# Reading a nanobody interface with an ACB domain, variant by variant

The starting design is a 116-residue nanobody (VHH) modelled against an ACB domain-containing protein from Protostomia, possibly just one domain of it. All structures here are computed, and every verdict on binding comes from a prediction about the interface, not from a measurement.

Target sequence: MNTNEGMQKDIILGVNAIRTNRHEQFERAAEAVKALTKRPTDDELLELYALFKQATLGDNNTSKPGMLDLKGKVKWEAWNKKKGTSQEVAKQAYIDYVNQLIEKYK

Starting design: QLQLVESGGGLVQAGGSMRLSCAASGSDIGYYVGWHRQAPGKQRELVAAIEGGEMGPDDSVKGRFTISRDNTKNTVYLQMNSLKVEDTAVYYCARHDISKLGKAYWGQGTQVTVSS

The two are predicted to dock like this:
């Protein structure tokens, strides 16, 4: 087996550049959603929240909210449904969803 | 199609008690059912909730309200004790589908008036 150390470094640098680029796109998407002139539906806002939490924190490992915290329970469940999605995949999903919403509300 | 009908409201003197009922028809009353109230000029607020077979409420009105369910009657109850004038409101029951983005199915409400 012939392994080139320089080639391995190039692959690693390429993966890191892709991740850095995605993170920058992710941050731009988060700013762009704030600039929407029409308010997304509650369903759309909840999906944005859930994808953002999965992208930034990963799987939901927090305790369920209290009985009377209805809004918290809804947000918690939406994030919990993303469990198992990697942060990089969630970042891309968030970017794609924001772009979809920008097009819908243009 | 789910229909929720509240009953049991009316006029009661301060310090008294009252039991509200929320009867469901057309489908199951649901896993998470809340009692909300809306006083004149105020936003609707959740005052008691029951989730599955668990007991509620925990602390919304300092232990004066107790929610329970009878699945054989597809009905949820709100027992209100030590009533105060500030408890005067329209009381609504709602099924909330937490896993479906909190989609809510509302009853028409029942008026509770607490006189001093």
């Amino acid at each position: 087996m012939n392994t080139n150390e320089g080639m391995q470094k190039d692959i690693i640098l390429g993966v890191n550049a892709i991740r850095t680029n995605r993170h920058e796109q992710f941050e731009r998407a988060a700013e762009a959603v704030k600039a929407l002139t029409k308010r997304p539906t509650d369903d759309e806002l909840l999906e944005l929240y859930a994808l953002f939490k999965q992208a930034t924190l990963g799987d939901n490992n927090t305790s369920k909210p209290g009985m009377l915290d209805l809004k918290g329970k809804v947000k918690w469940e939406a994030w919990n449904k993303k469990k198992g999605t990697s942060q990089e995949v969630a970042k891309q999903a968030y970017i794609d969803y924001v772009n979809q919403l920008i097009e819908k509300y243009k | 199609q789910l229909q929720l009908v509240e009953s049991g409201g009316g006029l009661v003197q301060a310090g008294g008690s009252m039991r509200l009922s929320c009867a469901a028809s057309g489908s199951d009353i649901g896993y998470y059912v809340g009692w909300h109230r809306q006083a004149p000029g105020k936003q609707r607020e959740l005052v008691a909730a029951i989730e599955g077979g668990e007991m509620g409420p925990d602390d919304s009105v300092k232990g004066r309200f107790t929610i329970s369910r009878d699945n054989t009657k597809n009905t949820v109850y709100l027992q209100m004790n030590s009533l105060k004038v500030e408890d005067t409101a329209v009381y609504y029951c709602a099924r909330h589908d937490i896993s479906k983005l909190g989609k809510a199915y509302w009853g028409q409400g029942t008026q509770v008036t607490v006189s001093s």

Numbering runs sequentially along each chain, without an antibody scheme. The nanobody sits across a target loop carrying Met67 and Leu68 and the helical surface beside it. Its CDR2 residues Ala49 and Glu51 rest on target Met67, and Glu51 also forms a salt bridge with target Lys73. Its framework Leu46 meets target Leu68. In CDR1, Tyr32 hydrogen-bonds to the backbone of target Met67 and lies against target Leu70 and Lys73.

CDR3 covers the helices. Its His96 meets target Leu70, its Ile98 lies on target Lys73 and Val74, its Ser99 makes a backbone hydrogen bond with target Lys81, and its Leu101 rests against target Asp43 and Leu46.

Every mutation below is in the binder. Each variant is made from, and compared with, the parent sequence, meaning the best design up to that point.

## p.Ala49Val

What does p.Ala49Val, a small increase in size in CDR2, do?

It is predicted to weaken binding greatly, and the parent sequence stays. Ala49 fits against target Met67, whereas the valine variant cannot be placed reliably on the target. Valine branches close to the backbone and may need more room than this spot offers.

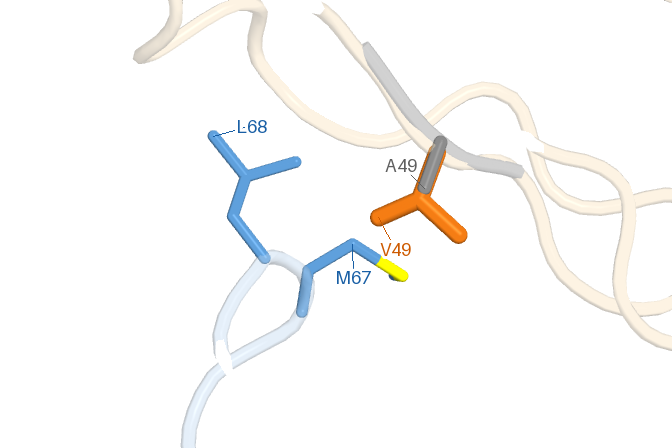
The p.Ala49Val variant is laid onto the parent's pose near target Met67 and Leu68, with the old side chain gray, the new one orange and target residues blue. In every panel, a dashed line is a polar contact in that particular model; a bond that most other predictions lack is treated as absent in the text.

## p.Ile98Leu

Does p.Ile98Leu, an exchange of isomers in CDR3, matter?

Predicted binding is essentially unchanged, so Ile98 stays. Isoleucine rests on target Lys73 and Val74, while leucine only grazes these and target Leu70 and Glu77. Binder Leu101 meanwhile trades target Asp43 for Val74, so the small losses and gains may cancel.

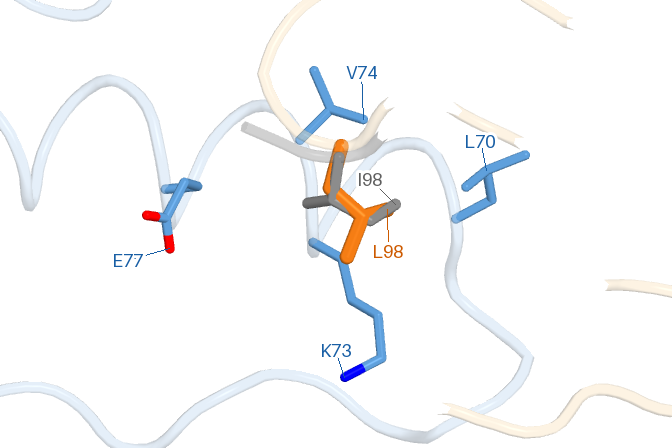
The p.Ile98Leu mutation is shown with target Leu70, Lys73, Val74 and Glu77.

## p.Glu54Phe, p.Met55Pro and p.Gly102Val

How do p.Glu54Phe and p.Met55Pro in CDR2 fare with p.Gly102Val in CDR3?

Together they are predicted to weaken binding sharply, and none is kept. In the parent sequence, Glu54 brushes target Met67, Gly102 brushes target Val74, and Met55 has no lasting contact. The variant yields no dependable model of the complex. Added bulk or proline's restricted backbone could be responsible, but the effects cannot be separated.

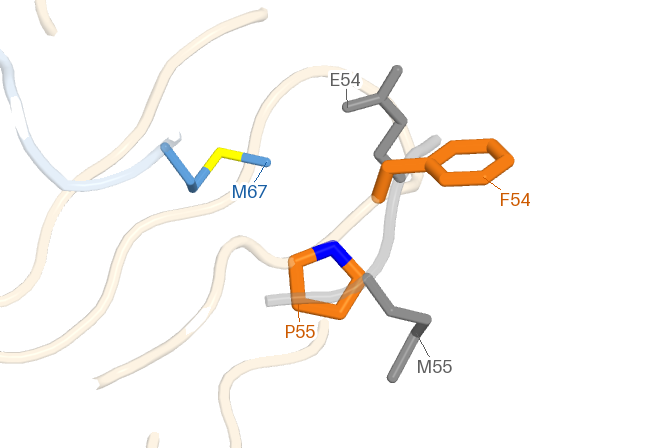
The p.Glu54Phe and p.Met55Pro mutations are overlaid on the parent's pose beside target Met67.

## p.Pro57Val

What follows when p.Pro57Val replaces a CDR2 proline?

The mutation is predicted to strengthen binding, and Val57 enters the parent sequence. Proline has no steady contact with the target, while valine lightly touches target Leu68. So slight a hydrophobic contact may not be the whole explanation; freeing the backbone from the proline ring could also help.

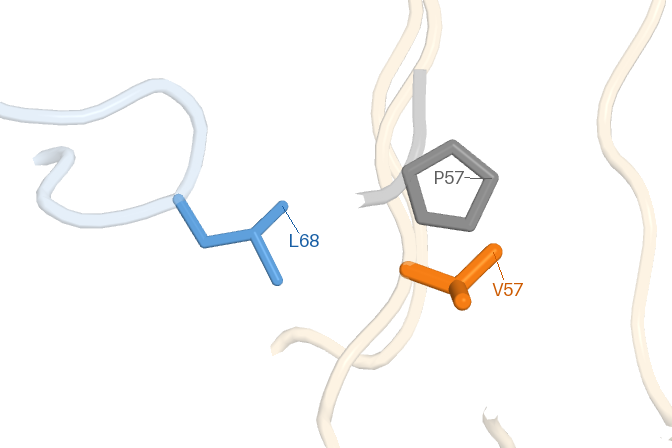
The p.Pro57Val mutation appears beside target Leu68.

## p.Gly56Ile

What happens when p.Gly56Ile adds a side chain one position earlier?

This is predicted to weaken binding severely, so Gly56 remains. The glycine lies just within reach of target Met67 and Leu68, and with isoleucine the binder's placement becomes uncertain. CDR2 may need glycine's small size here, or a backbone shape that isoleucine resists.

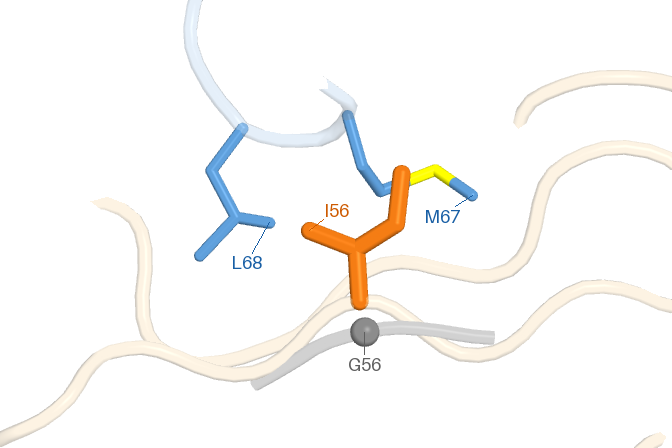
The p.Gly56Ile variant is superimposed on the parent's pose near target Met67 and Leu68.

## p.Glu54Leu, p.Val57Leu and p.Ser99Tyr

What comes of combining p.Glu54Leu and p.Val57Leu in CDR2 with p.Ser99Tyr in CDR3?

The combination is predicted to weaken binding greatly and is set aside. Leu54 and Leu57 skim target Met67 and Leu68 respectively, as their predecessors do. Tyr99 lies against target Glu77, like Ser99 in the current parent sequence, but loses the backbone hydrogen bond with target Lys81.

The binder also shifts: its Ala49 leaves target Met67, and its Ile98 leaves target Lys73 and Val74. These losses plausibly explain the result, though no single mutation can be blamed.

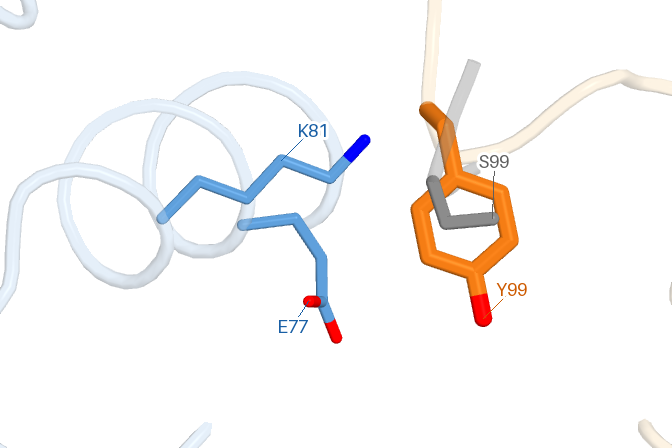
The p.Ser99Tyr mutation is drawn with target Glu77 and Lys81.

## p.Ala49Val alongside Val57

How does p.Ala49Val behave now that the parent sequence carries Val57?

Again it is predicted to weaken binding greatly, and alanine stays. The fit of Ala49 against target Met67 gives way to an unreliable model. The same result in both backgrounds suggests a local limit on size or shape.

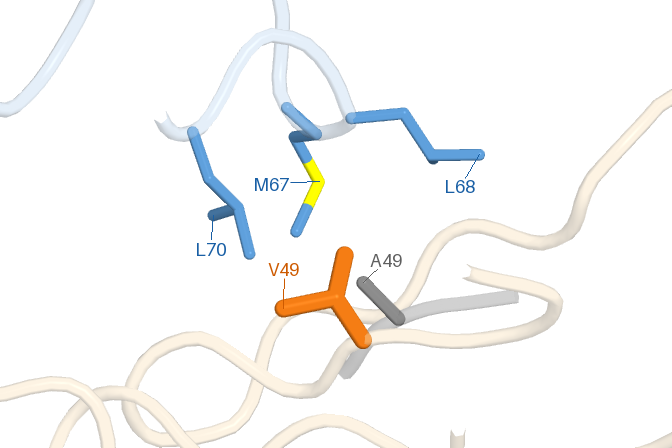
The p.Ala49Val mutation is shown with target Met67, Leu68 and Leu70.

## p.Ala49Asp

What does a charged residue, introduced by p.Ala49Asp, do at this position?

It too is predicted to weaken binding sharply and is dropped. No convincing arrangement replaces the one with Ala49 against target Met67. Aspartate, like valine, is larger than alanine, and burying its charge beside a nonpolar methionine would probably add a further cost.

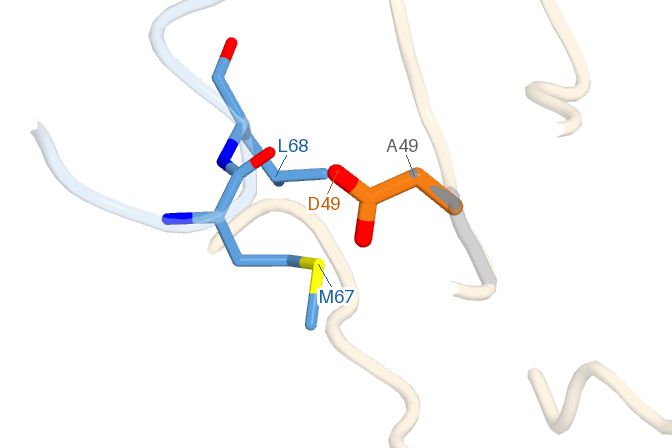
The p.Ala49Asp variant is laid onto the parent's pose near target Met67 and Leu68.

## p.Tyr32Asn

How does the design respond to p.Tyr32Asn in CDR1?

The change is predicted to weaken binding severely, so Tyr32 is retained. Tyrosine spreads over target Leu70 and Lys73 while hydrogen-bonding to the backbone of target Met67. The variant has no trustworthy placement. Asparagine can form hydrogen bonds too, but probably lacks the reach and flat surface to do both jobs.

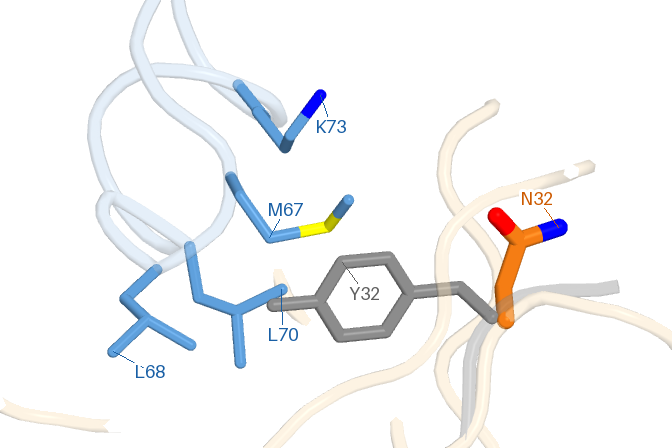
The p.Tyr32Asn variant is overlaid on the parent's pose with target Met67, Leu68, Leu70 and Lys73.

## p.Glu51Ala

What is the effect of shortening a CDR2 side chain with p.Glu51Ala?

It is predicted to weaken binding, plainly though not drastically, and Glu51 stays. Alanine loses the salt bridge to target Lys73 and only grazes target Met67, which also slips away from binder Ala49. Glutamate appears to contribute through both its charge and its length.

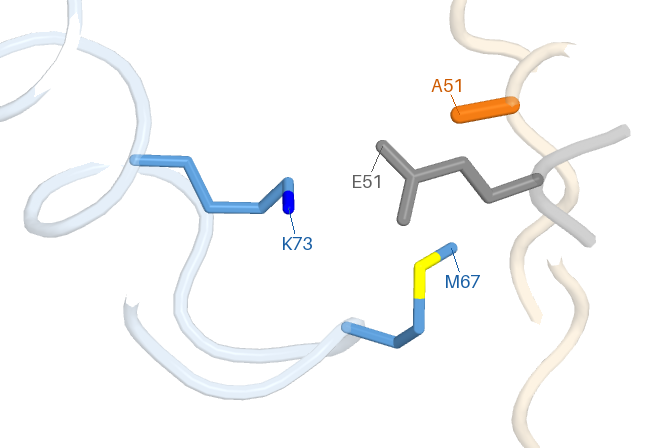
The p.Glu51Ala mutation appears with target Met67 and Lys73.

## p.Glu51Phe, p.Ser99Pro and p.Leu101Phe

Where does p.Glu51Phe in CDR2 lead when joined by p.Ser99Pro and p.Leu101Phe in CDR3?

The set is predicted to weaken binding greatly and is not carried forward. The original residues supply the salt bridge to target Lys73, the backbone hydrogen bond with target Lys81, and contact with target Asp43 and Leu46. The variant's contacts are too uncertain to read. Lost charge, a constrained backbone and aromatic bulk are all possible causes.

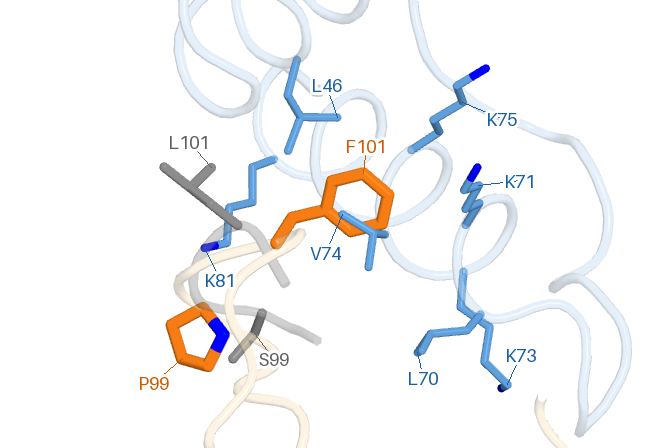
The p.Leu101Phe and p.Ser99Pro mutations are laid onto the parent's pose among target residues including Leu46, Lys73, Val74 and Lys81.

## p.His96Trp

What does a larger ring, from p.His96Trp, do in CDR3?

Tryptophan is predicted to weaken binding by a wide margin, so His96 remains. Both side chains rest on target Leu70, and the contacts do not explain the difference.

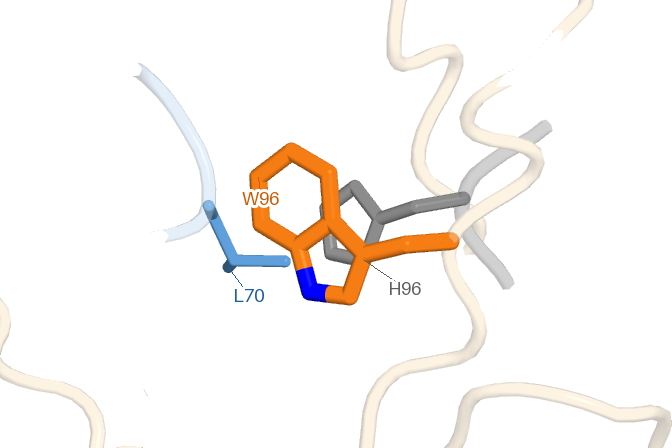
The p.His96Trp mutation is shown beside target Leu70.

## p.Met55Thr, p.Ser99Arg and p.Lys100Glu

How does p.Met55Thr in CDR2 fare with p.Ser99Arg and p.Lys100Glu in CDR3?

This combination is predicted to strengthen binding, and all three mutations join the parent sequence. Arg99 keeps serine's contact with target Glu77 and the backbone hydrogen bond with target Lys81, and it adds a salt bridge to that glutamate. Binder Lys100 brushes target Lys81, whereas Glu100 has no steady contact. Thr55 touches target Met67 lightly, as Met55 does in this background.

The salt bridge is the most visible gain, and removing a positive charge near target Lys81 may also help, but no variant isolates either effect.

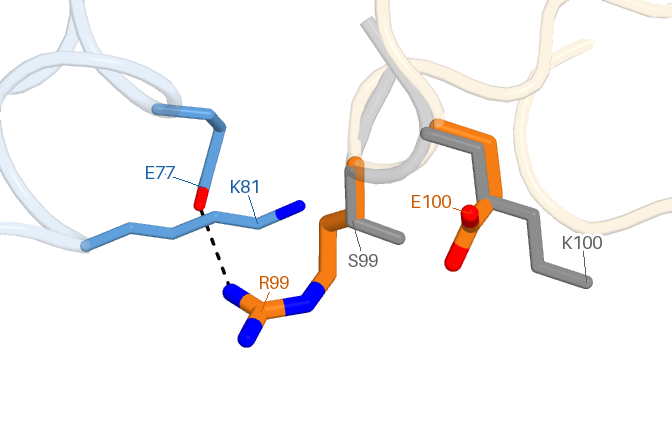
The p.Ser99Arg and p.Lys100Glu mutations are drawn with target Glu77 and Lys81.

## p.His96Tyr, p.Ile98Leu and p.Arg99Leu

What results from p.His96Tyr, p.Ile98Leu and p.Arg99Leu, all in CDR3?

They are predicted to weaken binding sharply, leaving the parent sequence as it is. There, His96 meets target Leu70, Ile98 spans target Lys73, Val74 and Glu77, and Arg99 pairs with that glutamate. The variant cannot be positioned with confidence. Since p.Ile98Leu alone is neutral in the starting design, the larger ring at 96 and the lost charge at 99 are the likelier causes.

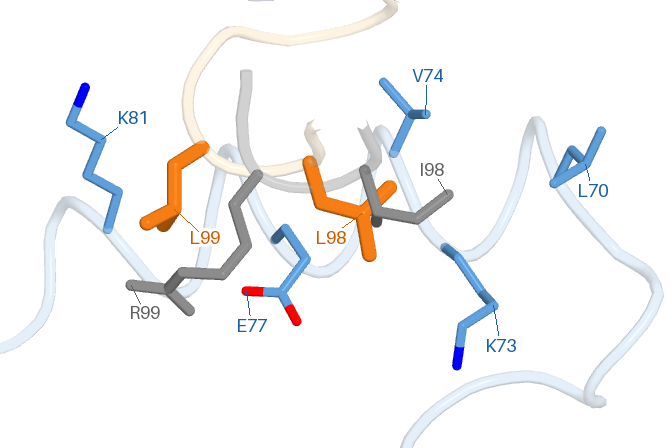
The p.Ile98Leu and p.Arg99Leu mutations appear with target Leu70, Lys73, Val74, Glu77 and Lys81.

## p.Gly102Phe

What happens when p.Gly102Phe puts a ring in place of a CDR3 glycine?

The mutation is predicted to weaken binding greatly and is not kept. Gly102 only skims target Val74, while phenylalanine presses against target Asp42, Leu46 and Val74. The extra contact does not account for the loss, which may reflect crowding or strain in the loop.

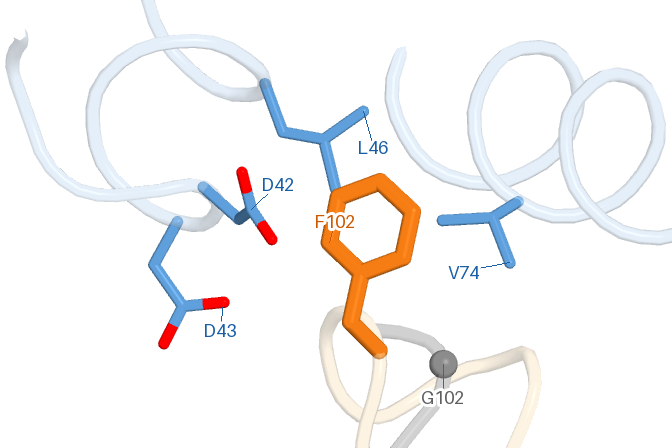
The p.Gly102Phe mutation is shown with target Asp42, Asp43, Leu46 and Val74.

## p.Glu51Arg, p.Asp58Tyr and p.Ile98Val

How do p.Glu51Arg and p.Asp58Tyr in CDR2 combine with p.Ile98Val in CDR3?

Jointly they are predicted to weaken binding severely, and all are dropped. In the parent sequence, Glu51 pairs with target Lys73, Asp58 grazes target Leu68, and Ile98 lies along the target helix. The variant gives no reliable complex. Arginine at 51 would probably repel target Lys73, although the other mutations may contribute.

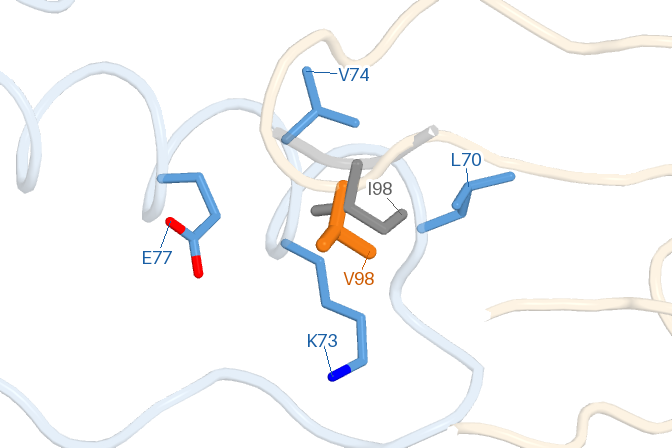
The p.Ile98Val mutation is superimposed on the parent's pose with target Leu70, Lys73, Val74 and Glu77.

## p.Leu101Asn

What does p.Leu101Asn, a polar replacement of similar size in CDR3, do?

It is predicted to strengthen binding, and Asn101 becomes part of the parent sequence. Leucine simply rests against target Asp43 and Leu46. Asparagine keeps the contact with target Leu46 and hydrogen-bonds to target Asp43, while binder Ile98 loses its contact with target Glu77. An amide probably suits the neighbouring carboxylate better than a hydrocarbon does.

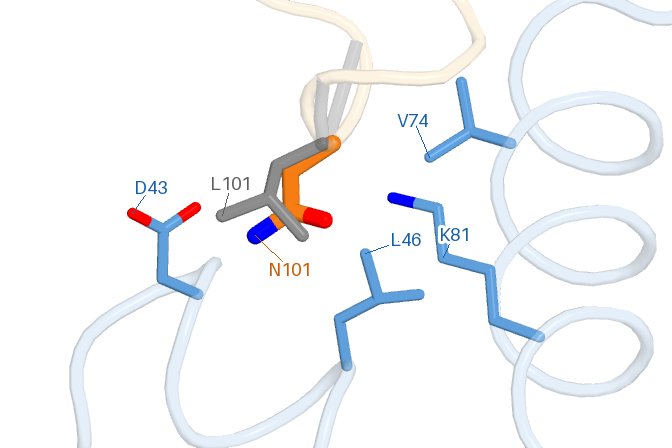
The p.Leu101Asn mutation is drawn with target Asp43, Leu46, Val74 and Lys81.

## p.Val57Ile

Does the extra carbon of p.Val57Ile in CDR2 make a difference?

Binding is predicted to stay about the same, so Val57 remains. Either residue touches target Leu68 only lightly. Binder Ile98 regains its contact with target Glu77, with no evident benefit.

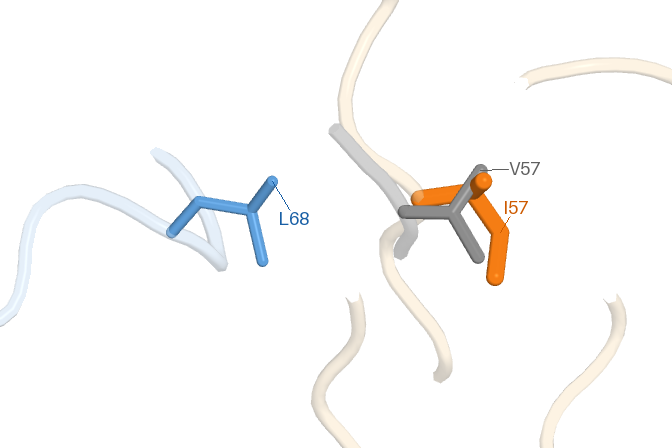
The p.Val57Ile mutation appears beside target Leu68.

## The resulting design

The best design of the series carries p.Met55Thr, p.Pro57Val, p.Ser99Arg, p.Lys100Glu and p.Leu101Asn. Together they are predicted to strengthen binding greatly over the start, and the interface is modelled with confidence.

Final sequence: QLQLVESGGGLVQAGGSMRLSCAASGSDIGYYVGWHRQAPGKQRELVAAIEGGETGVDDSVKGRFTISRDNTKNTVYLQMNSLKVEDTAVYYCARHDIRENGKAYWGQGTQVTVSS

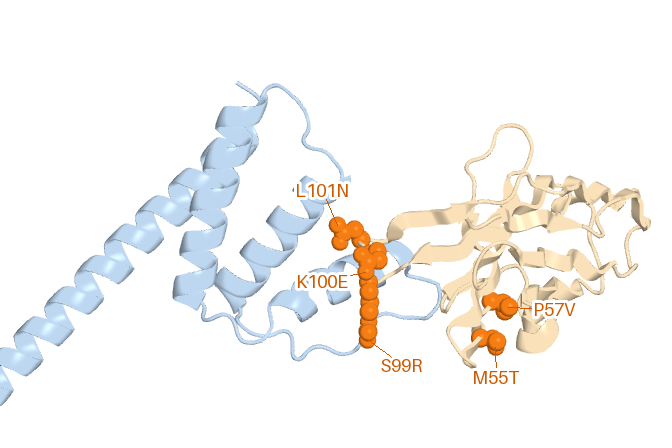
The whole final complex is shown with the target pale blue, the binder pale orange and the side chains that differ from the start as orange spheres.

## What does this target want from a binder?

Around the target's Met67 and Leu68 loop, the predictions favor a close fit. Binder Tyr32 supplies a hydrogen bond to the loop's backbone and a ring against target Leu70 and Lys73. Framework Leu46 covers target Leu68, and binder Glu51 and Glu54 lie against target Met67. Small residues are favored at binder positions 49 and 56, although Ala49 is not a main contact in the final model. Valine or isoleucine suits position 57.

Along the helices, the predictions favor complementary polar partners: binder Glu51 for target Lys73, binder Asn101 for target Asp43, and binder Arg99 for target Glu77, with its backbone hydrogen bond to target Lys81 intact. The support for arginine comes only from a combined variant. Binder His96 and Ile98 provide medium-sized side chains against target Leu70 and Val74, and leucine is tolerated at 98 in the starting design.

The predictions disfavor extra bulk at binder positions 49, 56, 96 and 102, an acid at 49, loss of the ring at 32, and removal of the negative charge at 51. Overall, they favor matching the target's charges and hydrogen-bonding groups over adding large hydrophobic side chains.